Q: What is the target, and where does the binder sit on it?

A: It is a DUF488 domain-containing protein from an unclassified Caudoviricetes virus, possibly just one domain of it. The binder, a nanobody, is modelled against a patch of helices, strands and loops. All structures and effects here come from computation rather than experiment.

Q: The target sequence is: MEVYTYQLSNVRKVMDLGVPYMDTSIKSGDWMLAPTWTLLAAYKYNGLSEADYTKGYNQLLEDRLIEFPEYFSELFNVEVLAVGCYCRPGKFCHRHLLVKFLDKHTECIYRGEIK

The starting nanobody is: QVQLVESGGGLAQAGGSLRLSCAASGRTDYIKTMAWFRQPPGKEREFVAAGLWGDGGTYYADSVKGRFTISRDNAKNTVYLQMNSLKPEDTAVYYCAASILSVLYNEDYFKYWGQGTQVTVSS

Co-folded model of the target and the binder:
Amino acid sequence: MEVYTYQLSNVRKVMDLGVPYMDTSIKSGDWMLAPTWTLLAAYKYNGLSEADYTKGYNQLLEDRLIEFPEYFSELFNVEVLAVGCYCRPGKFCHRHLLVKFLDKHTECIYRGEIK
Amino acid sequence: QVQLVESGGGLAQAGGSLRLSCAASGRTDYIKTMAWFRQPPGKEREFVAAGLWGDGGTYYADSVKGRFTISRDNAKNTVYLQMNSLKPEDTAVYYCAASILSVLYNEDYFKYWGQGTQVTVSS
């Protein structure tokens, strides 16, 4: 799998390239790959470290993989994918954690941010 | 895990209208794109229209833009293709397709397909 990241404000460029994409933000309808509000609030308001946020997000994805194996089987067979979030480049963001999760389960090459 | 069933095909006169329906059943809660493709006689299958669930946008091939409208009934997981001002060139087998990805145009990214419905437009 070849994986890109993008910022949601740049979705038009992703569409123009013809790359399949997924919005992974909490506000989108694509909740399967999004963090929960509980996890985000723990990080933003209750002092959860980046390391513990990372563990929590990875655990969310592993639990969903067990519960929805057909979804992840289809996802892991995708040849090219862009994963998006609101966060600006250089910020700590779950979309980069998602790239690592995908690499763990289906050997992938991170191609960088689509700008 | 997703089944798609097309209906509404048939014979129409040039300048007429038809409405196609595509009902989705099974594990539809993670479908992000539903689209229409068509295969004219002796030609490759081609993109017609798509609806993206995430951003709500609709997208059309240039050959049908302004004549065809894709719409959906979210409560029924059903997508429609309203085909107006039909031409003999619109004669094809029409296929409904679905994907867990946000994707346009390229049929290779659509995992789920209906069996097709024939549309024939006579001059």

Numbering runs sequentially along each chain, with no antibody scheme. Each design changes the nanobody and is compared with the parent sequence, the best so far. How would you rate Y30→R?

A: Harmful, the predictions say. In CDR1, Y30 rests against target Y71. Arginine keeps that contact and adds a salt bridge to target E74, but binder K111 and Y112 stop packing against that glutamate. The new charge pair may come at their expense.

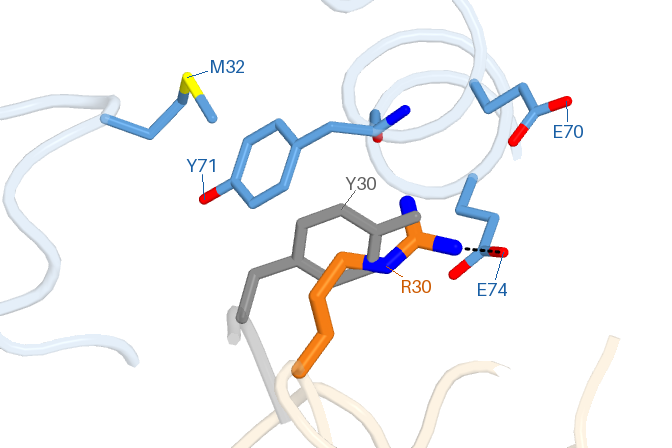
Y30→R, with the old side chain gray, the new one orange, and target M32, E70, Y71 and E74 blue. Only one of the repeated predictions is pictured each time, with dashes for its possible hydrogen bonds; the text goes by what most predictions agree on, which may be fewer bonds.

Q: Would K111→R strengthen the grip on the target?

A: No, predicted binding stays roughly where it was, so lysine remains. Both long, positive side chains lie against target E74 from this CDR3 position.

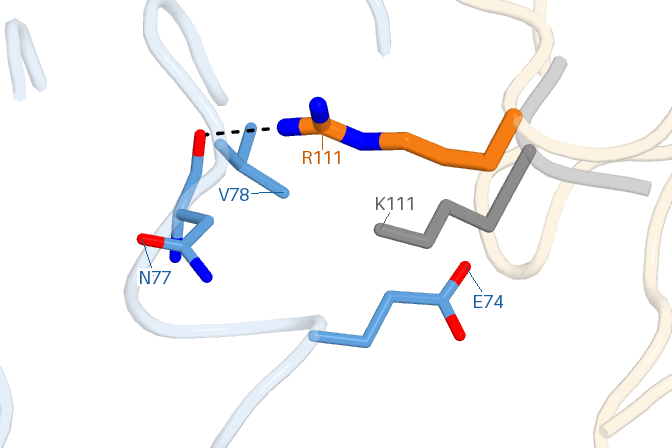
K111→R beside target E74, N77 and V78.

Q: Choose one label for F110→Y: beneficial, detrimental or neutral.

A: Beneficial in the model, and this design becomes the parent sequence. Neither ring at this CDR3 position steadily touches the target, and binder V103 loses its packing with target P20, so the contacts don't explain the gain.

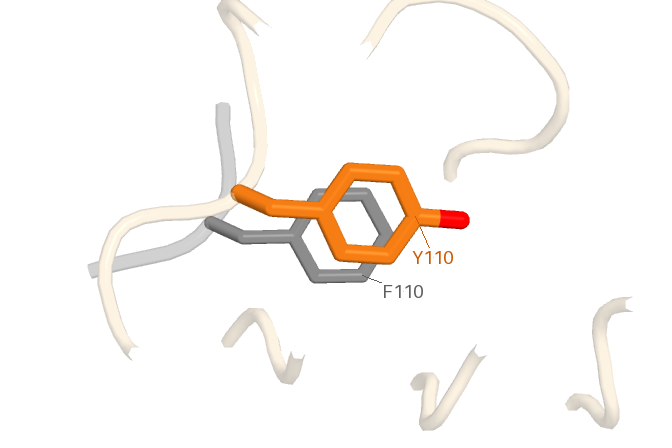
F110→Y, with no target residue near enough to draw.

Q: How does Y30→S rate?

A: Most likely harmful. In the parent sequence, Y30 now lies against target M32 and Y71, whereas serine only grazes target E74. Binder R27 picks up target E70, apparently too little to replace the ring's broad, nonpolar contact.

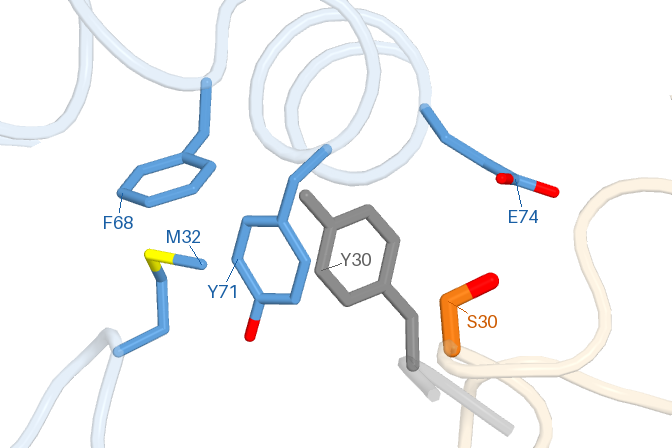
Y30→S near target M32, F68, Y71 and E74.

Q: Would I100→V + Y112→L tighten the grip?

A: No, the predicted grip weakens. Within CDR3, valine still meets target E74 as isoleucine does, but leucine gives up tyrosine's hydrogen bond and packing with that residue. Binder V103 regains target P20. The loss at 112 is a plausible cause, though the two changes aren't separated.

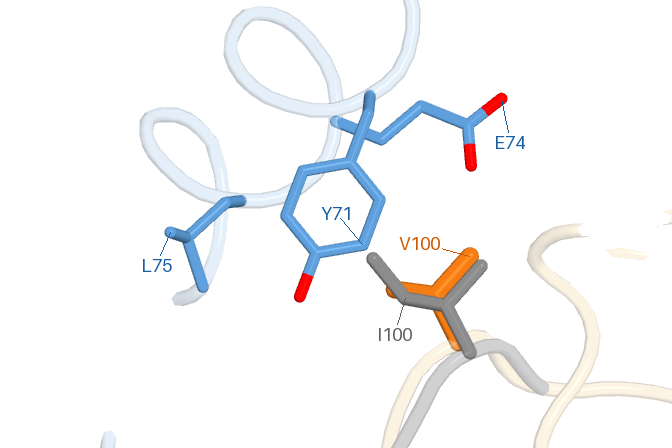
I100→V beside target Y71, E74 and L75.

Q: Which label fits Y30→R + L52→T?

A: Detrimental, by a large predicted margin. Arginine keeps target Y71 and forms a salt bridge with target E74, but loses target M32, while binder Y112 stops packing against that glutamate. In CDR2, leucine and threonine alike only brush target Y21. Arginine alone already fares poorly, but threonine's share is unclear.

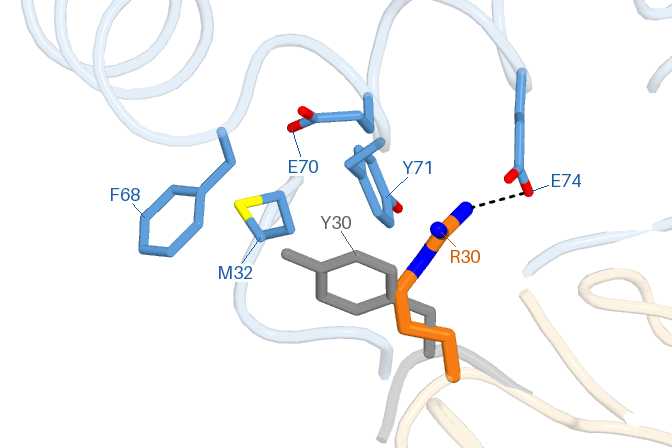
Y30→R among target M32, F68, E70, Y71 and E74.

Q: Does V103→F strengthen binding?

A: No, computed binding is far weaker. This CDR3 valine only skims target Y21. Phenylalanine presses against target P20 and the nanobody shifts position, suggesting that the ring is too bulky for the original fit.

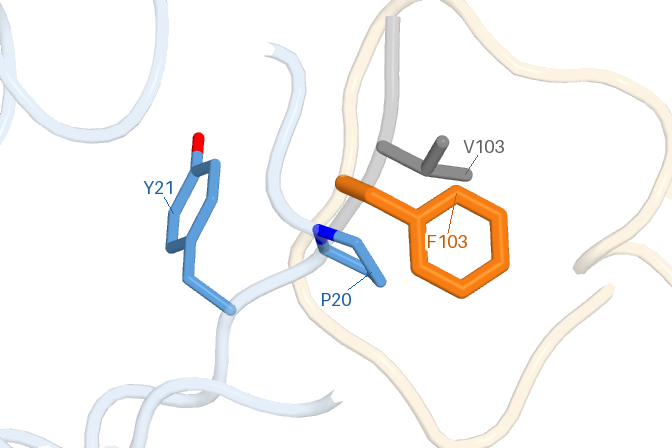
V103→F beside target P20 and Y21.

Q: How would you rate S102→V?

A: Harmful, by prediction. Both residues at this CDR3 position pack against target Y21 and form a backbone-to-backbone hydrogen bond with it, which needs no particular side chain. Binder V103 even gains target P20, so the contacts leave the decline unexplained.

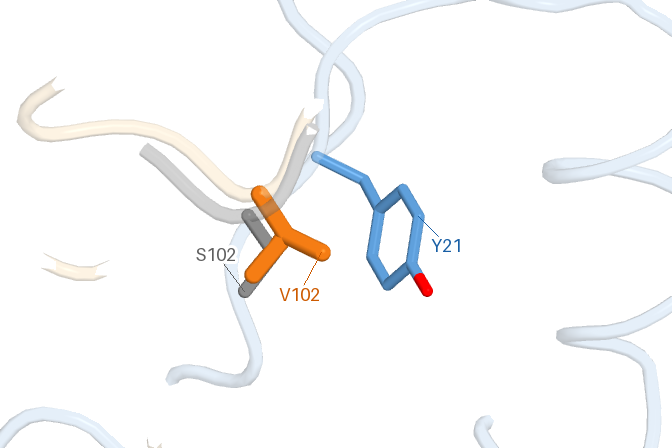
S102→V beside target Y21.

Q: Is K32→T beneficial, detrimental or neutral?

A: Neutral in the model, and it isn't kept. This CDR1 lysine has only a glancing contact with target D30 to lose, and threonine makes no steady contact. Binder Y30 gains target F68, binder I100 gains target Y71, and binder S102 adds a hydrogen bond to target Y21's backbone, all without net benefit.

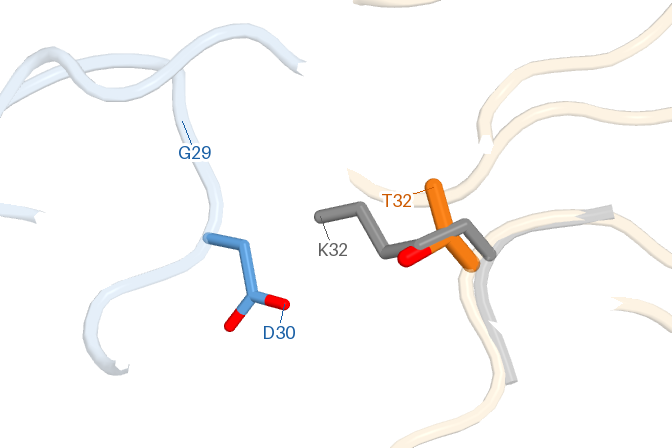
K32→T near target G29 and D30.

Q: What is your rating for Y30→H?

A: Most likely neutral, so tyrosine stays. Histidine preserves packing with target M32 and Y71, reaches target W31 and hydrogen-bonds to target D30, while binder L104 loses target M15. A flat aromatic ring may be what this spot needs, and serine and arginine both lack one.

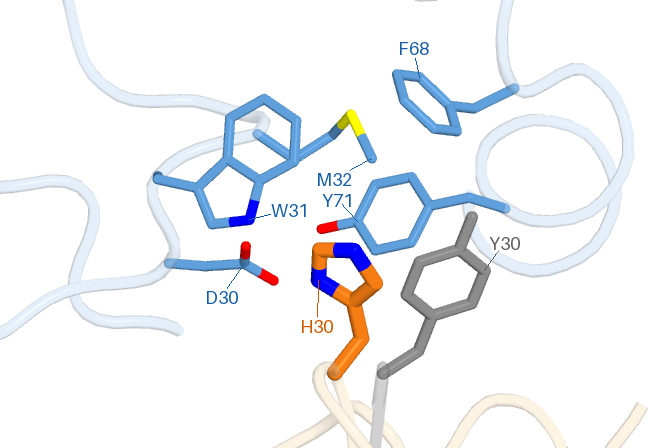
Y30→H among target D30, W31, M32, F68 and Y71.

Q: Would D29→E + S102→W strengthen the grip?

A: Yes, predicted binding strengthens, and both changes enter the parent sequence. Tryptophan keeps serine's backbone bond and packing with target Y21, and its large ring extends to target D23. Binder R27, K32 and I100 gain target E70, M22 and L75, respectively. Position 29 in CDR1 has no steady contact either way. That points toward tryptophan, but no design isolates it.

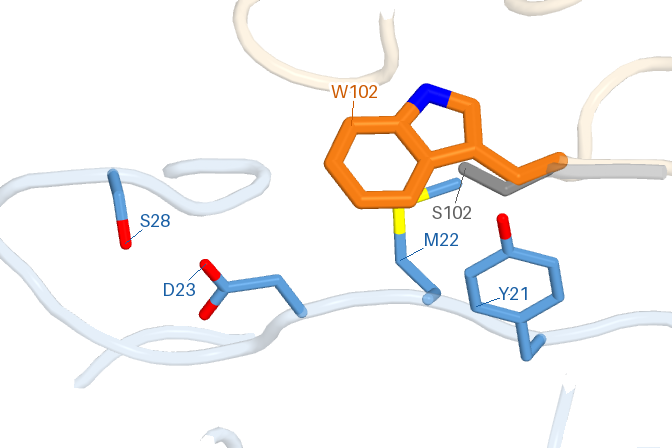
S102→W beside target Y21, M22, D23 and S28.

Q: Which label goes to L52→A?

A: Detrimental, as computed. L52 now packs against target Y21, and alanine appears too short to reach it. Binder I100 also loses target L75.

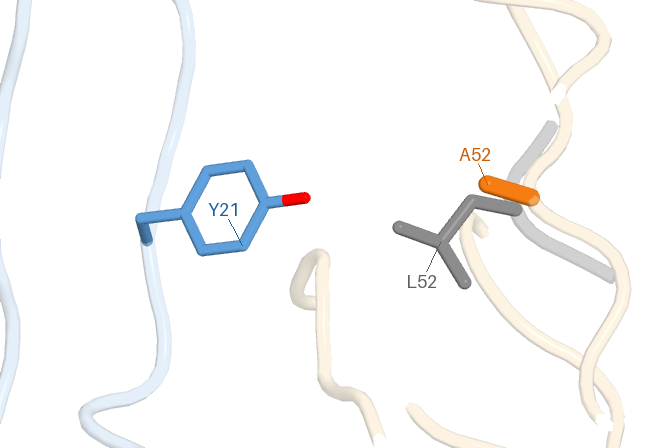
L52→A near target Y21.

Q: How does Y105→G rate?

A: It is expected to be neutral and isn't carried forward. Glycine removes this CDR3 tyrosine's hydrogen bond to the backbone of target D16 and offers no replacement, so that bond seems to add little overall.

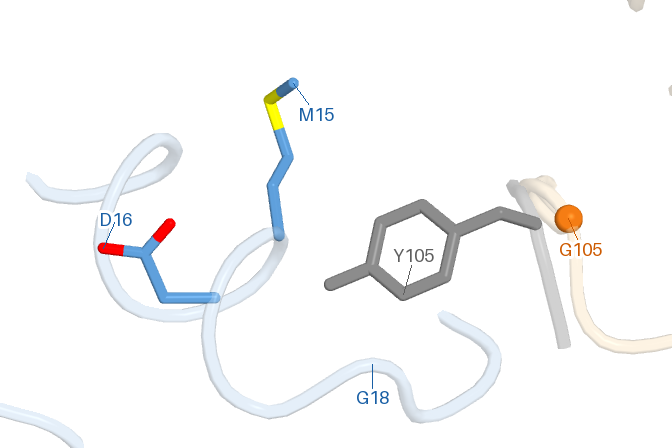
Y105→G near target M15, D16 and G18.

Q: Would Y30→R strengthen binding in the current parent sequence?

A: No, the modelled grip is much weaker. Arginine keeps target Y71 and forms salt bridges with target E70 and E74, but leaves target M32. Binder K32, L52 and I100 also lose their packing with target M22, Y21 and L75. Charged groups must shed water to pair, so the bridges may not repay the lost packing.

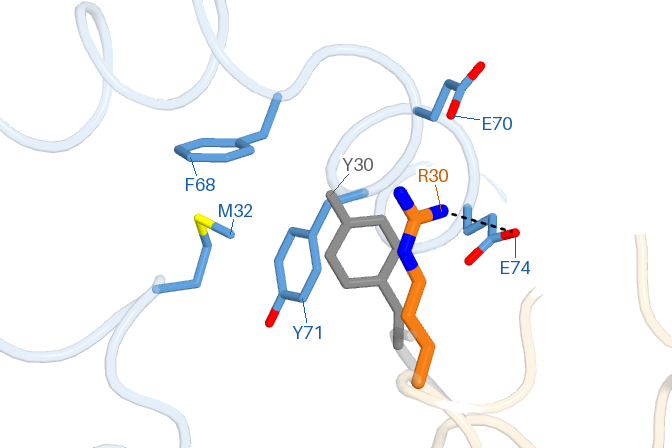
Y30→R beside target M32, F68, E70, Y71 and E74.

Q: Choose a label for K111→G + Y112→F.

A: Detrimental, by prediction. Both positions engage target E74: glycine loses lysine's packing, while phenylalanine keeps the ring contact but lacks the hydroxyl for the hydrogen bond. Target E70 also trades binder R27 for binder Y30. Either change could be responsible.

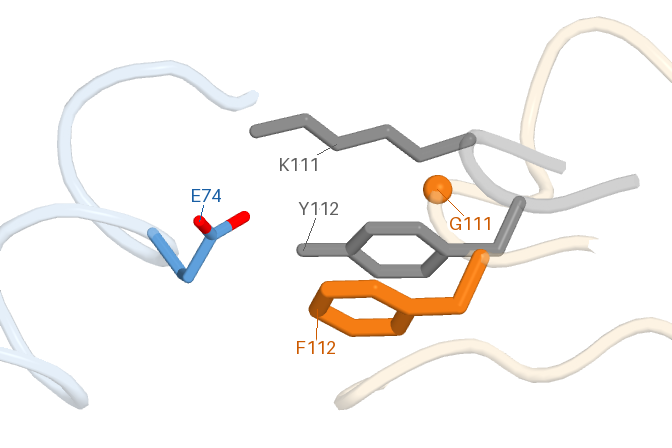
K111→G + Y112→F beside target E74.

Q: How would you rate L52→I?

A: Harmful, most likely. Leucine packs against target Y21, which isoleucine hardly reaches, and binder R27 and K32 lose target E70 and M22. The two side chains are the same size, so shape probably matters.

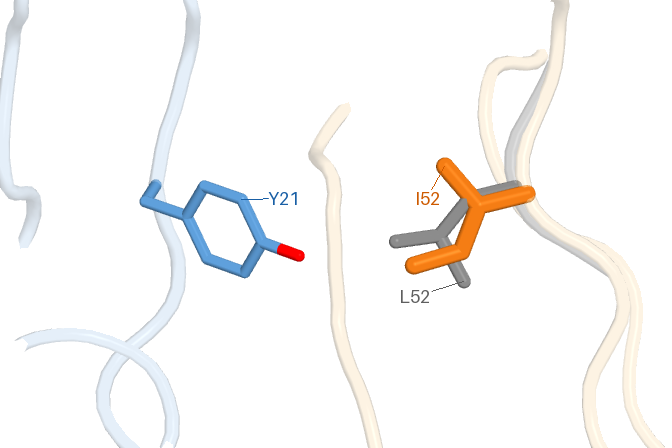
L52→I near target Y21.

Q: Would V103→T improve the grip?

A: Yes, it is predicted to strengthen binding, and it joins the parent sequence. Threonine sits against target P20 as valine now does, with a similar shape and a hydroxyl in place of a methyl. Binder L52 and I100 lose their packing with target Y21 and L75, so the contacts don't account for the gain.

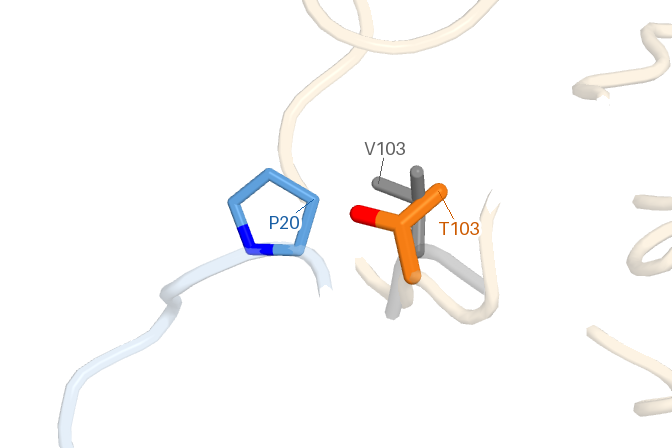
V103→T beside target P20.

Q: Is G56→T + Y105→E beneficial, detrimental or neutral?

A: Neutral in the predictions, so the parent sequence stands. Neither G56 in CDR2 nor, at this stage, Y105 holds a steady target contact, and their replacements make none.

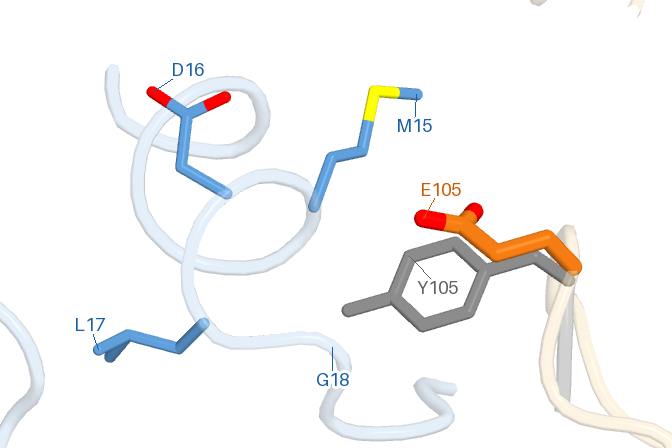
Y105→E near target M15, D16, L17 and G18.

Q: Which design is best overall?

A: The one carrying D29→E + S102→W + V103→T + F110→Y. It is predicted to be far better than the start, with a confidently modelled interface.

Its sequence is: QVQLVESGGGLAQAGGSLRLSCAASGRTEYIKTMAWFRQPPGKEREFVAAGLWGDGGTYYADSVKGRFTISRDNAKNTVYLQMNSLKPEDTAVYYCAASILWTLYNEDYYKYWGQGTQVTVSS

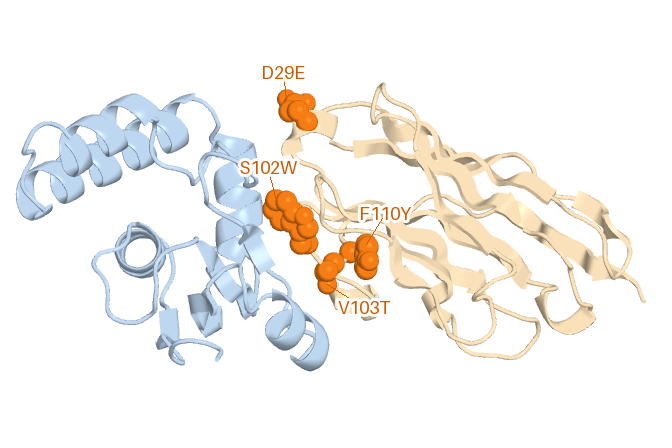
The whole final complex, with the target pale blue, the binder pale orange, and side chains that differ from the start as orange spheres.

Q: What does this target want from a binder?

A: The predictions favor an interface led by CDR3. Binder W102, which arrives together with E29, pairs its backbone with target Y21 and spreads across target M22, D23, G29 and D30. Binder L101, T103 and Y109 gather around target P20, with compact threonine preferred at 103. Binder I100, K111 and Y112 surround target E74, supplying nonpolar packing, a positive charge and a hydrogen bond. Tyrosine is favored at binder 110 despite making no steady contact.

Elsewhere on the binder, the predictions favor an aromatic ring at 30, against target M32 and Y71, and leucine at 52, while 32, 56 and 105 tolerate the changes tried. They disfavor arginine or serine at 30, alanine or isoleucine at 52, valine at 102, a bulky ring at 103, and the paired changes that strip contacts from target E74.